# Minibinder design against the vacuolar H+-transporting ATPase F subunit

Target, the bacterial F subunit: MKIRVVGDIITVRGIGFAGVDGAVAETADEARAAIRRFLAEPGVGLVLVAQSLAAQLGEEFDEYKIRKEMPLVLNIPDRTGAGGDNIENLVQKTLGIRV

Starting binder, 94 residues: SVEKIADKLLEALKKGNKKEFLKAAKEFIKQAQQQPPQQQQQMYARLVEELLKRGWNAFKAVMNQLVLMAIENPGDEEIKKMAMELLDAAYKMQ

Modelled complex:
């Protein structure tokens, strides 16, 4: 089972899971193409998307997250620190609970 | 039991208590480490099954928290292993 990450070069390089590979994307269009490619790739169980790109995708990204099948699609903080405060909000948004 | 651990993980998430979540995760890891390798894989699969009985969102919430903890604490090899093993078990059940 594989993990894929979509984000800037620092975020892609900074993920510490074994077997992680990714696509550098700086725009919503680049992120969309990468996400669609990874969702179609055999053996992928998790797709991580940097928060700044997830925000640019908007409602389209919410549709990826509500899927009830593998791979899971989750947004993560940007490695530049932009998403550090959003981790608690991410859990609340996904679960509907306060962190 | 694996059932009780699933309950503890989800209760900790409902409270927003990261310390309780980590404690329950480490409790599971210790119990799994006490088993032979074949039974360890079965324990991970059993935890996925127990979480899925409580709903897809329950499973996803636990995975989300484990992934975030692994990213925030990259030296914690036990949490990374738990996250990877649960994902692998869930992928195989699909």
């Amino acid at each position: 089972m594989k993990i894929r990450v979509v984000g800037d070069i620092i975020t892609v390089r900074g993920i510490g899971f074994a077997g992680v590979d990714g696509a550098v994307a700086e725009t919503a269009d680049e992120a969309r193409a990468a996400i669609r490619r990874f969702l179609a790739e055999p053996g992928v169980g998790l797709v991580l998307v940097a928060q700044s790109l997830a925000a640019q995708l908007g409602e389209e990204f919410d549709e990826y997250k509500i899927r009830k099948e593998m791979p899971l699609v989750l947004n993560i903080p940007d490695r530049t620190g932009a998403g550090g405060d959003n981790i608690e909000n991410l859990v609340q948004k996904t679960l509907g609970i306060r962190v | 039991s694996v059932e009780k651990i699933a309950d503890k993980l989800l209760e900790a998430l409902k409270k927003g208590n990261k310390k309780e979540f980590l404690k329950a995760a480490k409790e599971f890891i210790k119990q799994a480490q006490q088993q032979p390798p074949q039974q360890q894989q079965q324990m991970y699969a059993r935890l996925v099954e127990e979480l899925l009985k409580r709903g897809w969102n329950a499973f996803k919430a636990v995975m989300n928290q484990l992934v975030l903890m692994a990213i925030e604490n990259p030296g914690d090899e036990e949490i990374k292993k738990m996250a990877m093993e649960l994902l692998d078990a869930a992928y195989k059940m699909q």

Binder helix 4 lies across the target's strand residues Leu48, Leu72 and Leu74, reaching the Arg67–Met70 loop and helical Ile87, Leu90 and Leu95. Binder helix 5 covers target Met1, Ile3, Phe17, Gly43 and Met70.

All structures and binding changes here are computed by a model, not measured. Each step mutates the best design so far and is compared with it.

## 1. M63V/Y91F

Grafting M63V/Y91F onto the starting binder leaves its predicted grip about the same, so neither mutation is kept. In helix 4, Val63 reaches target Leu72 as methionine did. In helix 5, Phe91 loses tyrosine's hydrogen bond to the target Gly43 backbone but stays against Met1 and Met70, suggesting that the ring matters more than the hydroxyl.

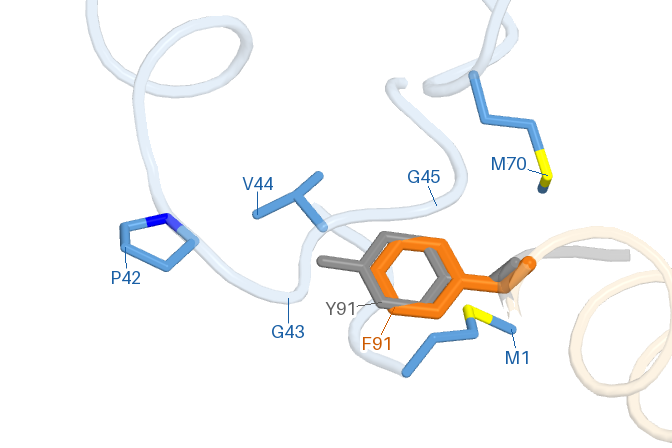
Y91F near target Met1, Gly43 and Met70, with the old side chain gray, the new one orange and target residues blue. Each close-up shows one of several predicted models, with close polar atoms joined by dashes; only those that persist from model to model count as bonds in the text.

## 2. K18P/F59V

Relative to the starting design, K18P/F59V makes a poorer predicted binder and is dropped. Pro18 in helix 2 gains contact with target Ile87, while Val59 in helix 4 no longer reaches target Leu72. Either that lost hydrophobic contact or proline's strain on a helix could be responsible.

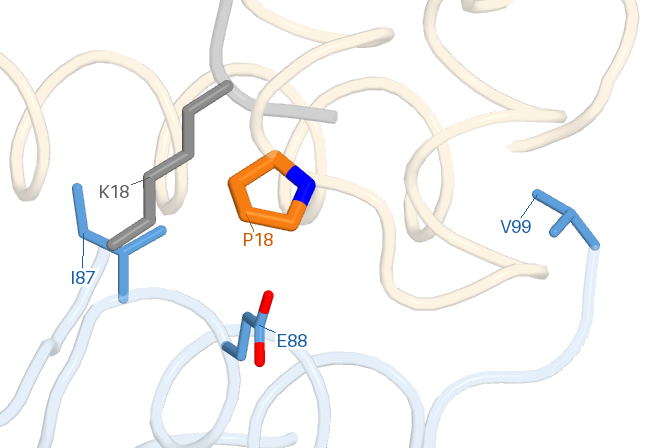
K18P with target Ile87, Glu88 and Val99.

## 3. W56F/Y91R

As a result of W56F/Y91R, predicted affinity is lost, and the pair is discarded. Phe56 in helix 4 still lies along the target loop but gives up Met70 and the hydrogen bond to the Arg67 backbone. Binder Arg91 retains only target Gly43, probably because a charged chain is a poor substitute for a ring between methionines.

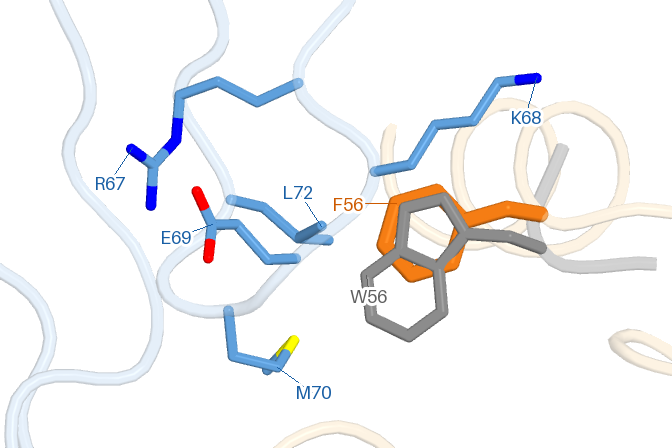
W56F beside target residues Arg67 to Met70 and Leu72.

## 4. A61G/L87I

Basically, A61G/L87I leaves predicted binding where it was, and is not kept. Gly61 in helix 4 loses alanine's contact with target Leu95. Ile87 in binder helix 5 holds target Met1 and Leu46 and adds Gly45, Met70 and Leu72. The effects may cancel, or both may be small.

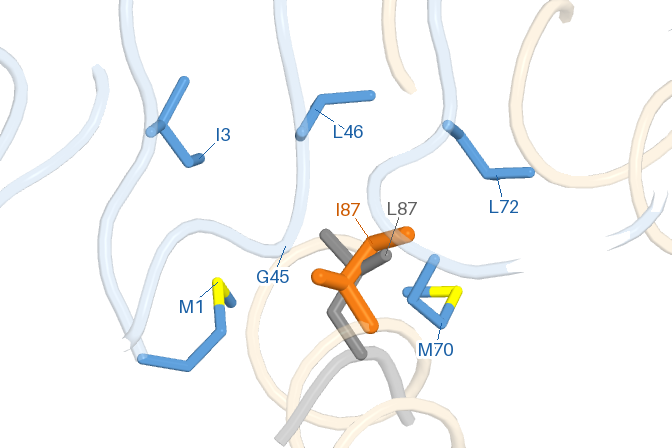
L87I among target Met1, Leu46, Met70 and Leu72.

## 5. V67H/Y91A

Introducing V67H/Y91A sharply lowers predicted affinity, and the pair is dropped. The model cannot place this binder reliably, so its contacts are unknown. Plausibly, polar histidine suits target Phe17 and Leu48 less than helix 4's valine did, while alanine vacates the space that binder Tyr91 filled.

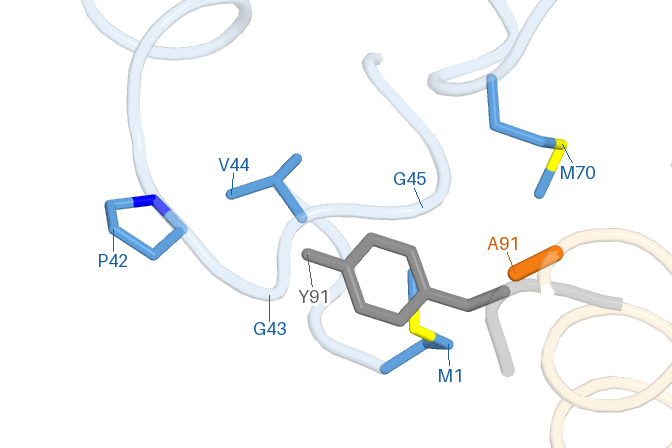
Y91A with target Met1, Gly43 and Met70.

## 6. L13Y/G16A

Adding L13Y/G16A leaves the modelled grip essentially unchanged, so the starting design stays. Leu13 in binder helix 1 and the loop residue Gly16 only graze the target's tail, Ile97 to Val99, and neither replacement makes a lasting contact.

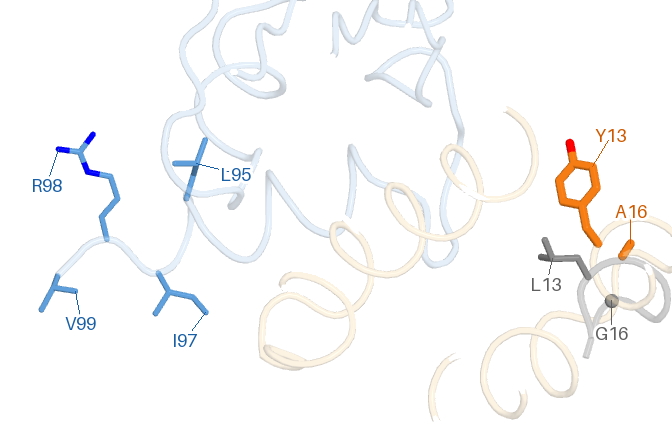
L13Y and G16A near target Leu95, Ile97, Arg98 and Val99.

## 7. K14E/A90E

Compared with the starting design, K14E/A90E gives a far poorer predicted binder and is discarded. No reliable binding arrangement emerges. Lys14 in helix 1 only brushed target Ile97 and Arg98, whereas Ala90 in helix 5 rested on target Met70. A charge against that methionine is a plausible cause, though the two mutations are not separated.

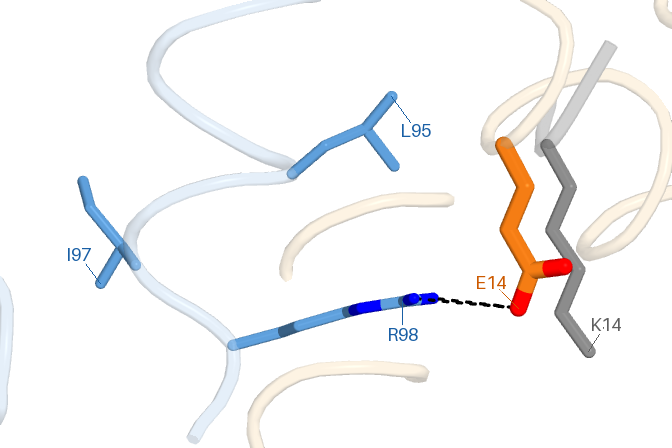
K14E with target Leu95, Ile97 and Arg98.

## 8. A83G/Q94F

With A83G/Q94F, computed affinity is lost, and neither is kept. Gly83 in helix 5 no longer touches target Phe17, and glycine may also weaken the helix. At the binder's C-terminus, phenylalanine cannot make glutamine's side-chain hydrogen bond to the target Met70 backbone and finds no stable partner.

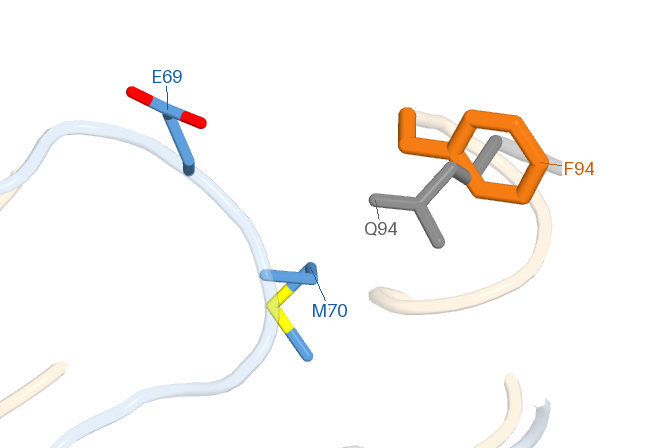
Q94F near target Glu69 and Met70.

## 9. W56D/K60R

W56D/K60R pushes predicted binding downward and is dropped. Binder Asp56 forms a salt bridge with target Lys68 but abandons Arg67, Glu69, Met70 and Leu72. Arg60 in helix 4 adds a hydrogen bond to the target Arg67 backbone and loses Leu72. The new polar links apparently do not repay the lost nonpolar cover.

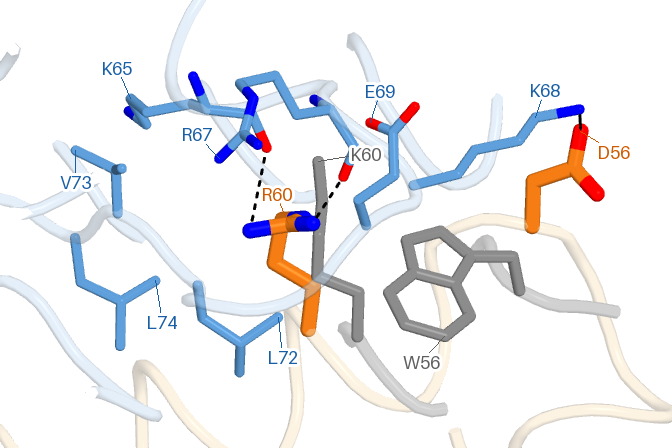
W56D and K60R with target Lys65, Arg67, Lys68 and Leu72.

## 10. A90M/Y91V

Introducing A90M/Y91V lowers predicted affinity, so the pair is not kept. Binder Met90 touches target Met70, as alanine did. Binder Val91 also touches Met70 but loses target Met1, Gly43 and Val44, and seems too short to span this patch.

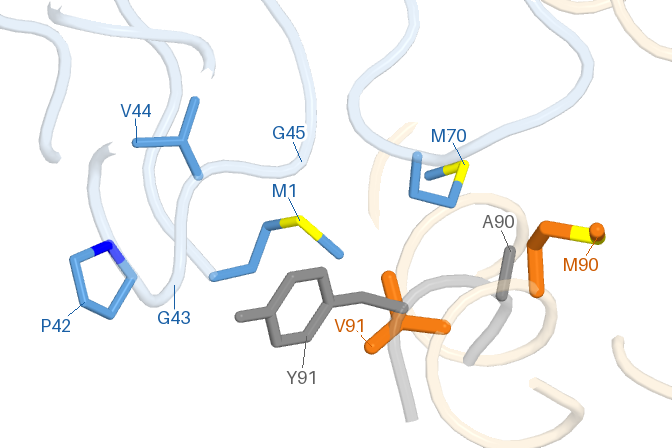
A90M and Y91V with target Met1, Gly43, Val44 and Met70.

## 11. K18N/W56F

Grafting K18N/W56F onto the starting binder leaves its predicted grip about the same, and neither is kept. Binder position 18 makes no lasting contact as lysine or asparagine. Phe56 retains target Lys68, Glu69 and Leu72, so a smaller ring seems sufficient, which points to Y91R as the likelier cause of the loss in step 3.

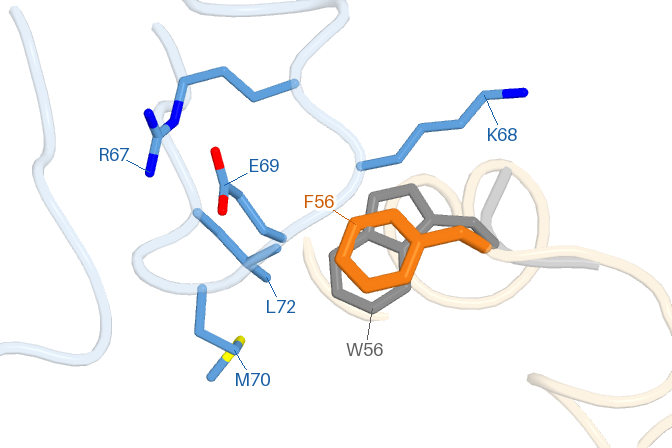
W56F with target Arg67, Lys68, Glu69 and Leu72.

## 12. A83Y/A90R

Relative to the starting design, A83Y/A90R makes a much poorer predicted binder and is discarded. The model finds no trustworthy complex. These helix 5 alanines sat against target Phe17 and Met70, respectively, so a bulky ring or a long charged chain may not fit.

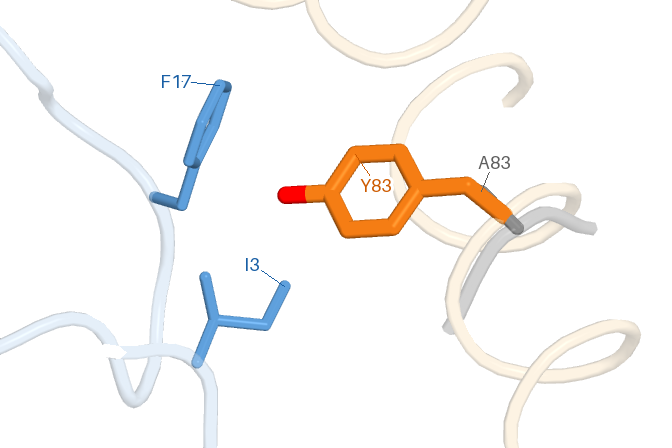
A83Y with target Ile3 and Phe17.

## 13. W56Q/Y91M

As a result of W56Q/Y91M, much predicted affinity is lost, and the pair is dropped. Binder Gln56 touches only target Lys68, hydrogen bonding to its backbone. Binder Met91 keeps target Met1, Gly43 and Val44 but loses Met70 and the hydrogen bond. Removing both rings uncovers target Met70, which may explain the large fall.

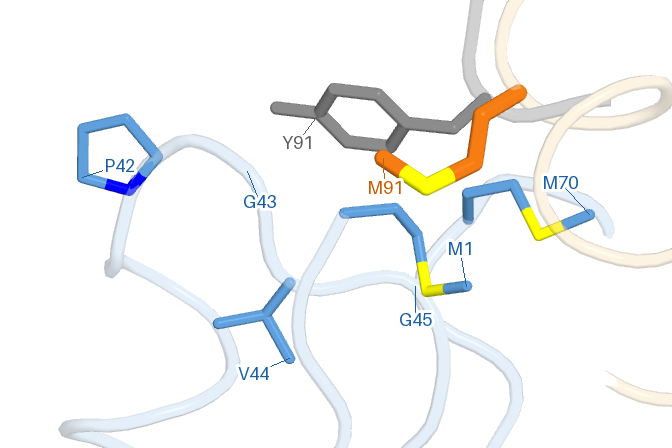
Y91M with target Met1, Gly43, Val44 and Met70.

## 14. L68E/A70F

L68E/A70F pushes modelled binding downward and is not kept. In helix 4, Glu68 trades leucine's contact with target Leu90 for Pro77 and Ile87, bringing charge to a nonpolar surface. Binder Phe70 meets target Ala18 and Val20 instead of Phe17, which binder Val67 also loses. The larger side chain may be displacing the helix.

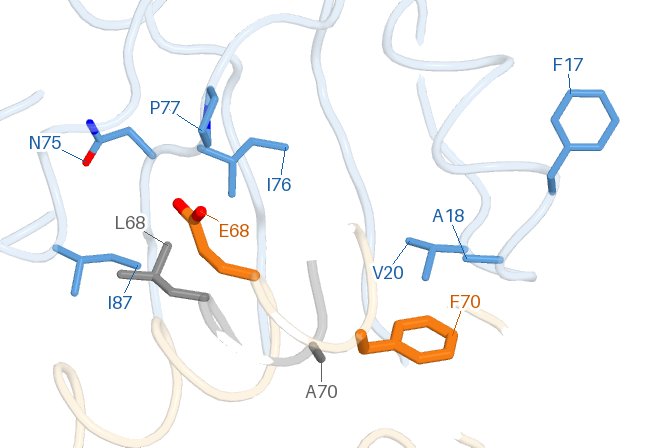
L68E and A70F with target Phe17, Ala18, Val20, Pro77 and Ile87.

## 15. Q35L/Q65M

Introducing Q35L/Q65M raises predicted affinity, and this becomes the best design so far. Binder loop position 35 has no lasting target contact before or after. In helix 4, Gln65 only skimmed target Val91, whereas methionine settles against both Ile87 and Val91. Binder Leu13, Ala61 and Asn64 also gain contacts with that target helix. The better hydrophobic match at 65 is the likely cause, though it is not tested alone.

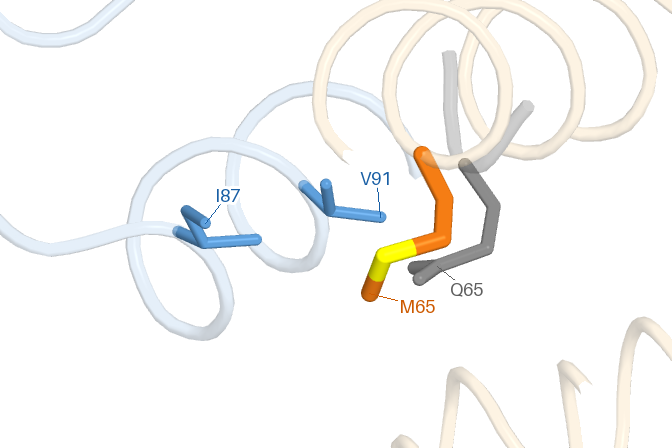
Q65M with target Ile87 and Val91.

## 16. K18E/E72P

Grafting K18E/E72P onto the best design so far loosens its predicted grip, so the pair is dropped. Binder Glu18 only grazes target Ile87 and may be repelled by target Glu88, which lysine brushed. Pro72 loses glutamate's contact with target Ile87 and could distort the end of binder helix 4.

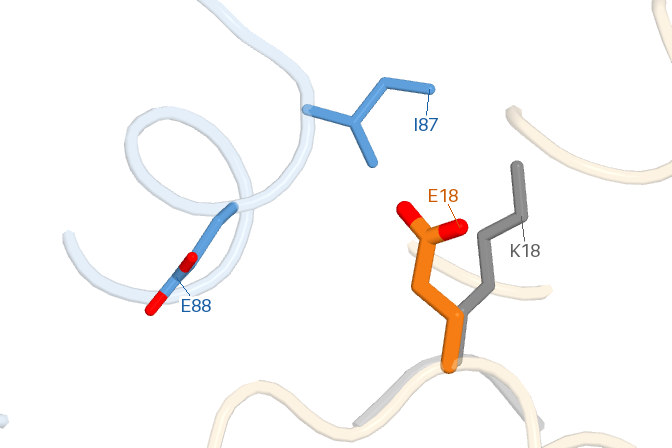
K18E near target Ile87 and Glu88.

## 17. K18S/N64H

Relative to the best design so far, K18S/N64H makes a far better predicted binder and is carried forward. Binder Ser18 hydrogen bonds to target Glu88, which lysine scarcely reached, and binder Met65 now touches Glu88 too. His64 in helix 4 preserves asparagine's contacts with target Leu74 and Val91 and its hydrogen bonds to Thr94 and the Asn75 backbone, while adding Leu90. Either mutation, or both, could supply the gain.

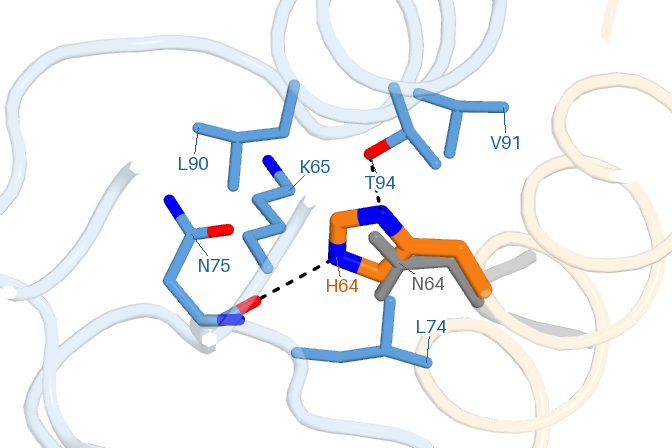
N64H among target Leu74, Asn75, Leu90, Val91 and Thr94.

## 18. D88M/Q94K

With D88M/Q94K, predicted affinity is lost, and the step 17 design stays. Met88 in helix 5 makes fuller contact with target Met1 than aspartate did. Binder Lys94 still touches target Met70 but loses the backbone hydrogen bond. That bond also disappeared in step 8, so its loss may be the cost here.

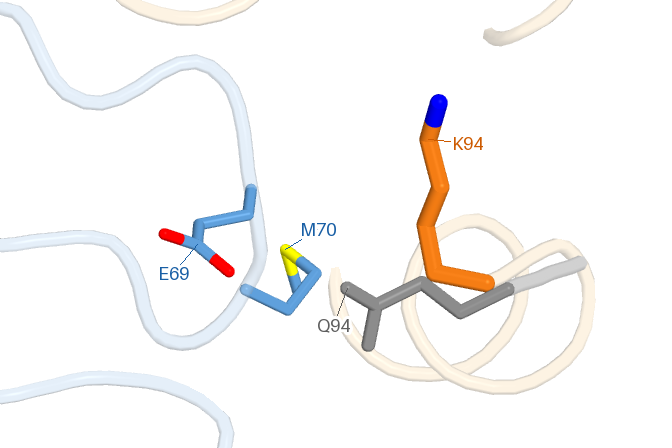
Q94K near target Glu69 and Met70.

## 19. H64Q/L87I

H64Q/L87I barely moves predicted binding and is not kept. Binder Gln64 loses target Leu74 but retains Leu90, Val91 and the hydrogen bonds to Asn75 and Thr94, so a ring seems unnecessary there. Binder Ile87 exchanges target Ile3 for Gly45 and Met70 and appears tolerated, as in step 4.

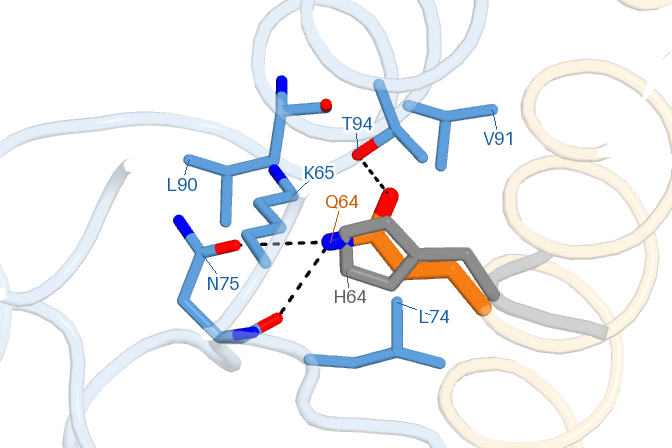
H64Q among target Leu74, Asn75, Leu90, Val91 and Thr94.

## Final design

The best design overall comes from step 17 and carries K18S/Q35L/N64H/Q65M. It is predicted to bind far better than the start, with a confidently modelled interface.

Final sequence: SVEKIADKLLEALKKGNSKEFLKAAKEFIKQAQQLPPQQQQQMYARLVEELLKRGWNAFKAVMHMLVLMAIENPGDEEIKKMAMELLDAAYKMQ

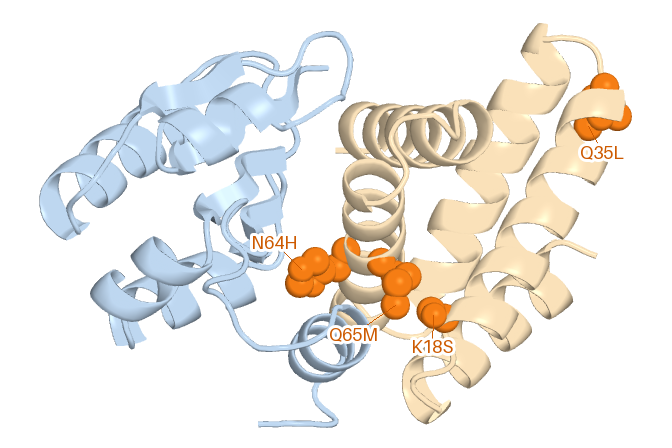
The final complex, with the target pale blue, the binder pale orange and the side chains that differ from the start as orange spheres.

## What the target wants

Because mutations came in pairs, these preferences are inferences. The predictions favor a hydrophobic face on binder helices 4 and 5: Phe59 and Met63 or valine against target Leu72, Val67 against target Phe17 and Leu48, Leu68 against target Leu90, and leucine or isoleucine at binder position 87 against target Met1 and Leu46. Aromatic rings are favored at binder position 56, along the target's Lys68 loop, and at 91, between target Met1 and Met70.

Along the target's Ile87–Leu95 helix, the predictions favor methionine at binder position 65, histidine or glutamine at 64 to bond with Asn75 and Thr94, and a small hydrogen-bond donor, serine, at 18 facing Glu88. Binder Gln94 is worth keeping for its bond to the target Met70 backbone.

The predictions disfavor designs that remove the rings at binder positions 56 and 91, enlarge the alanines at 70, 83 and 90, put charge on the hydrophobic face, or place proline in the contacting helices.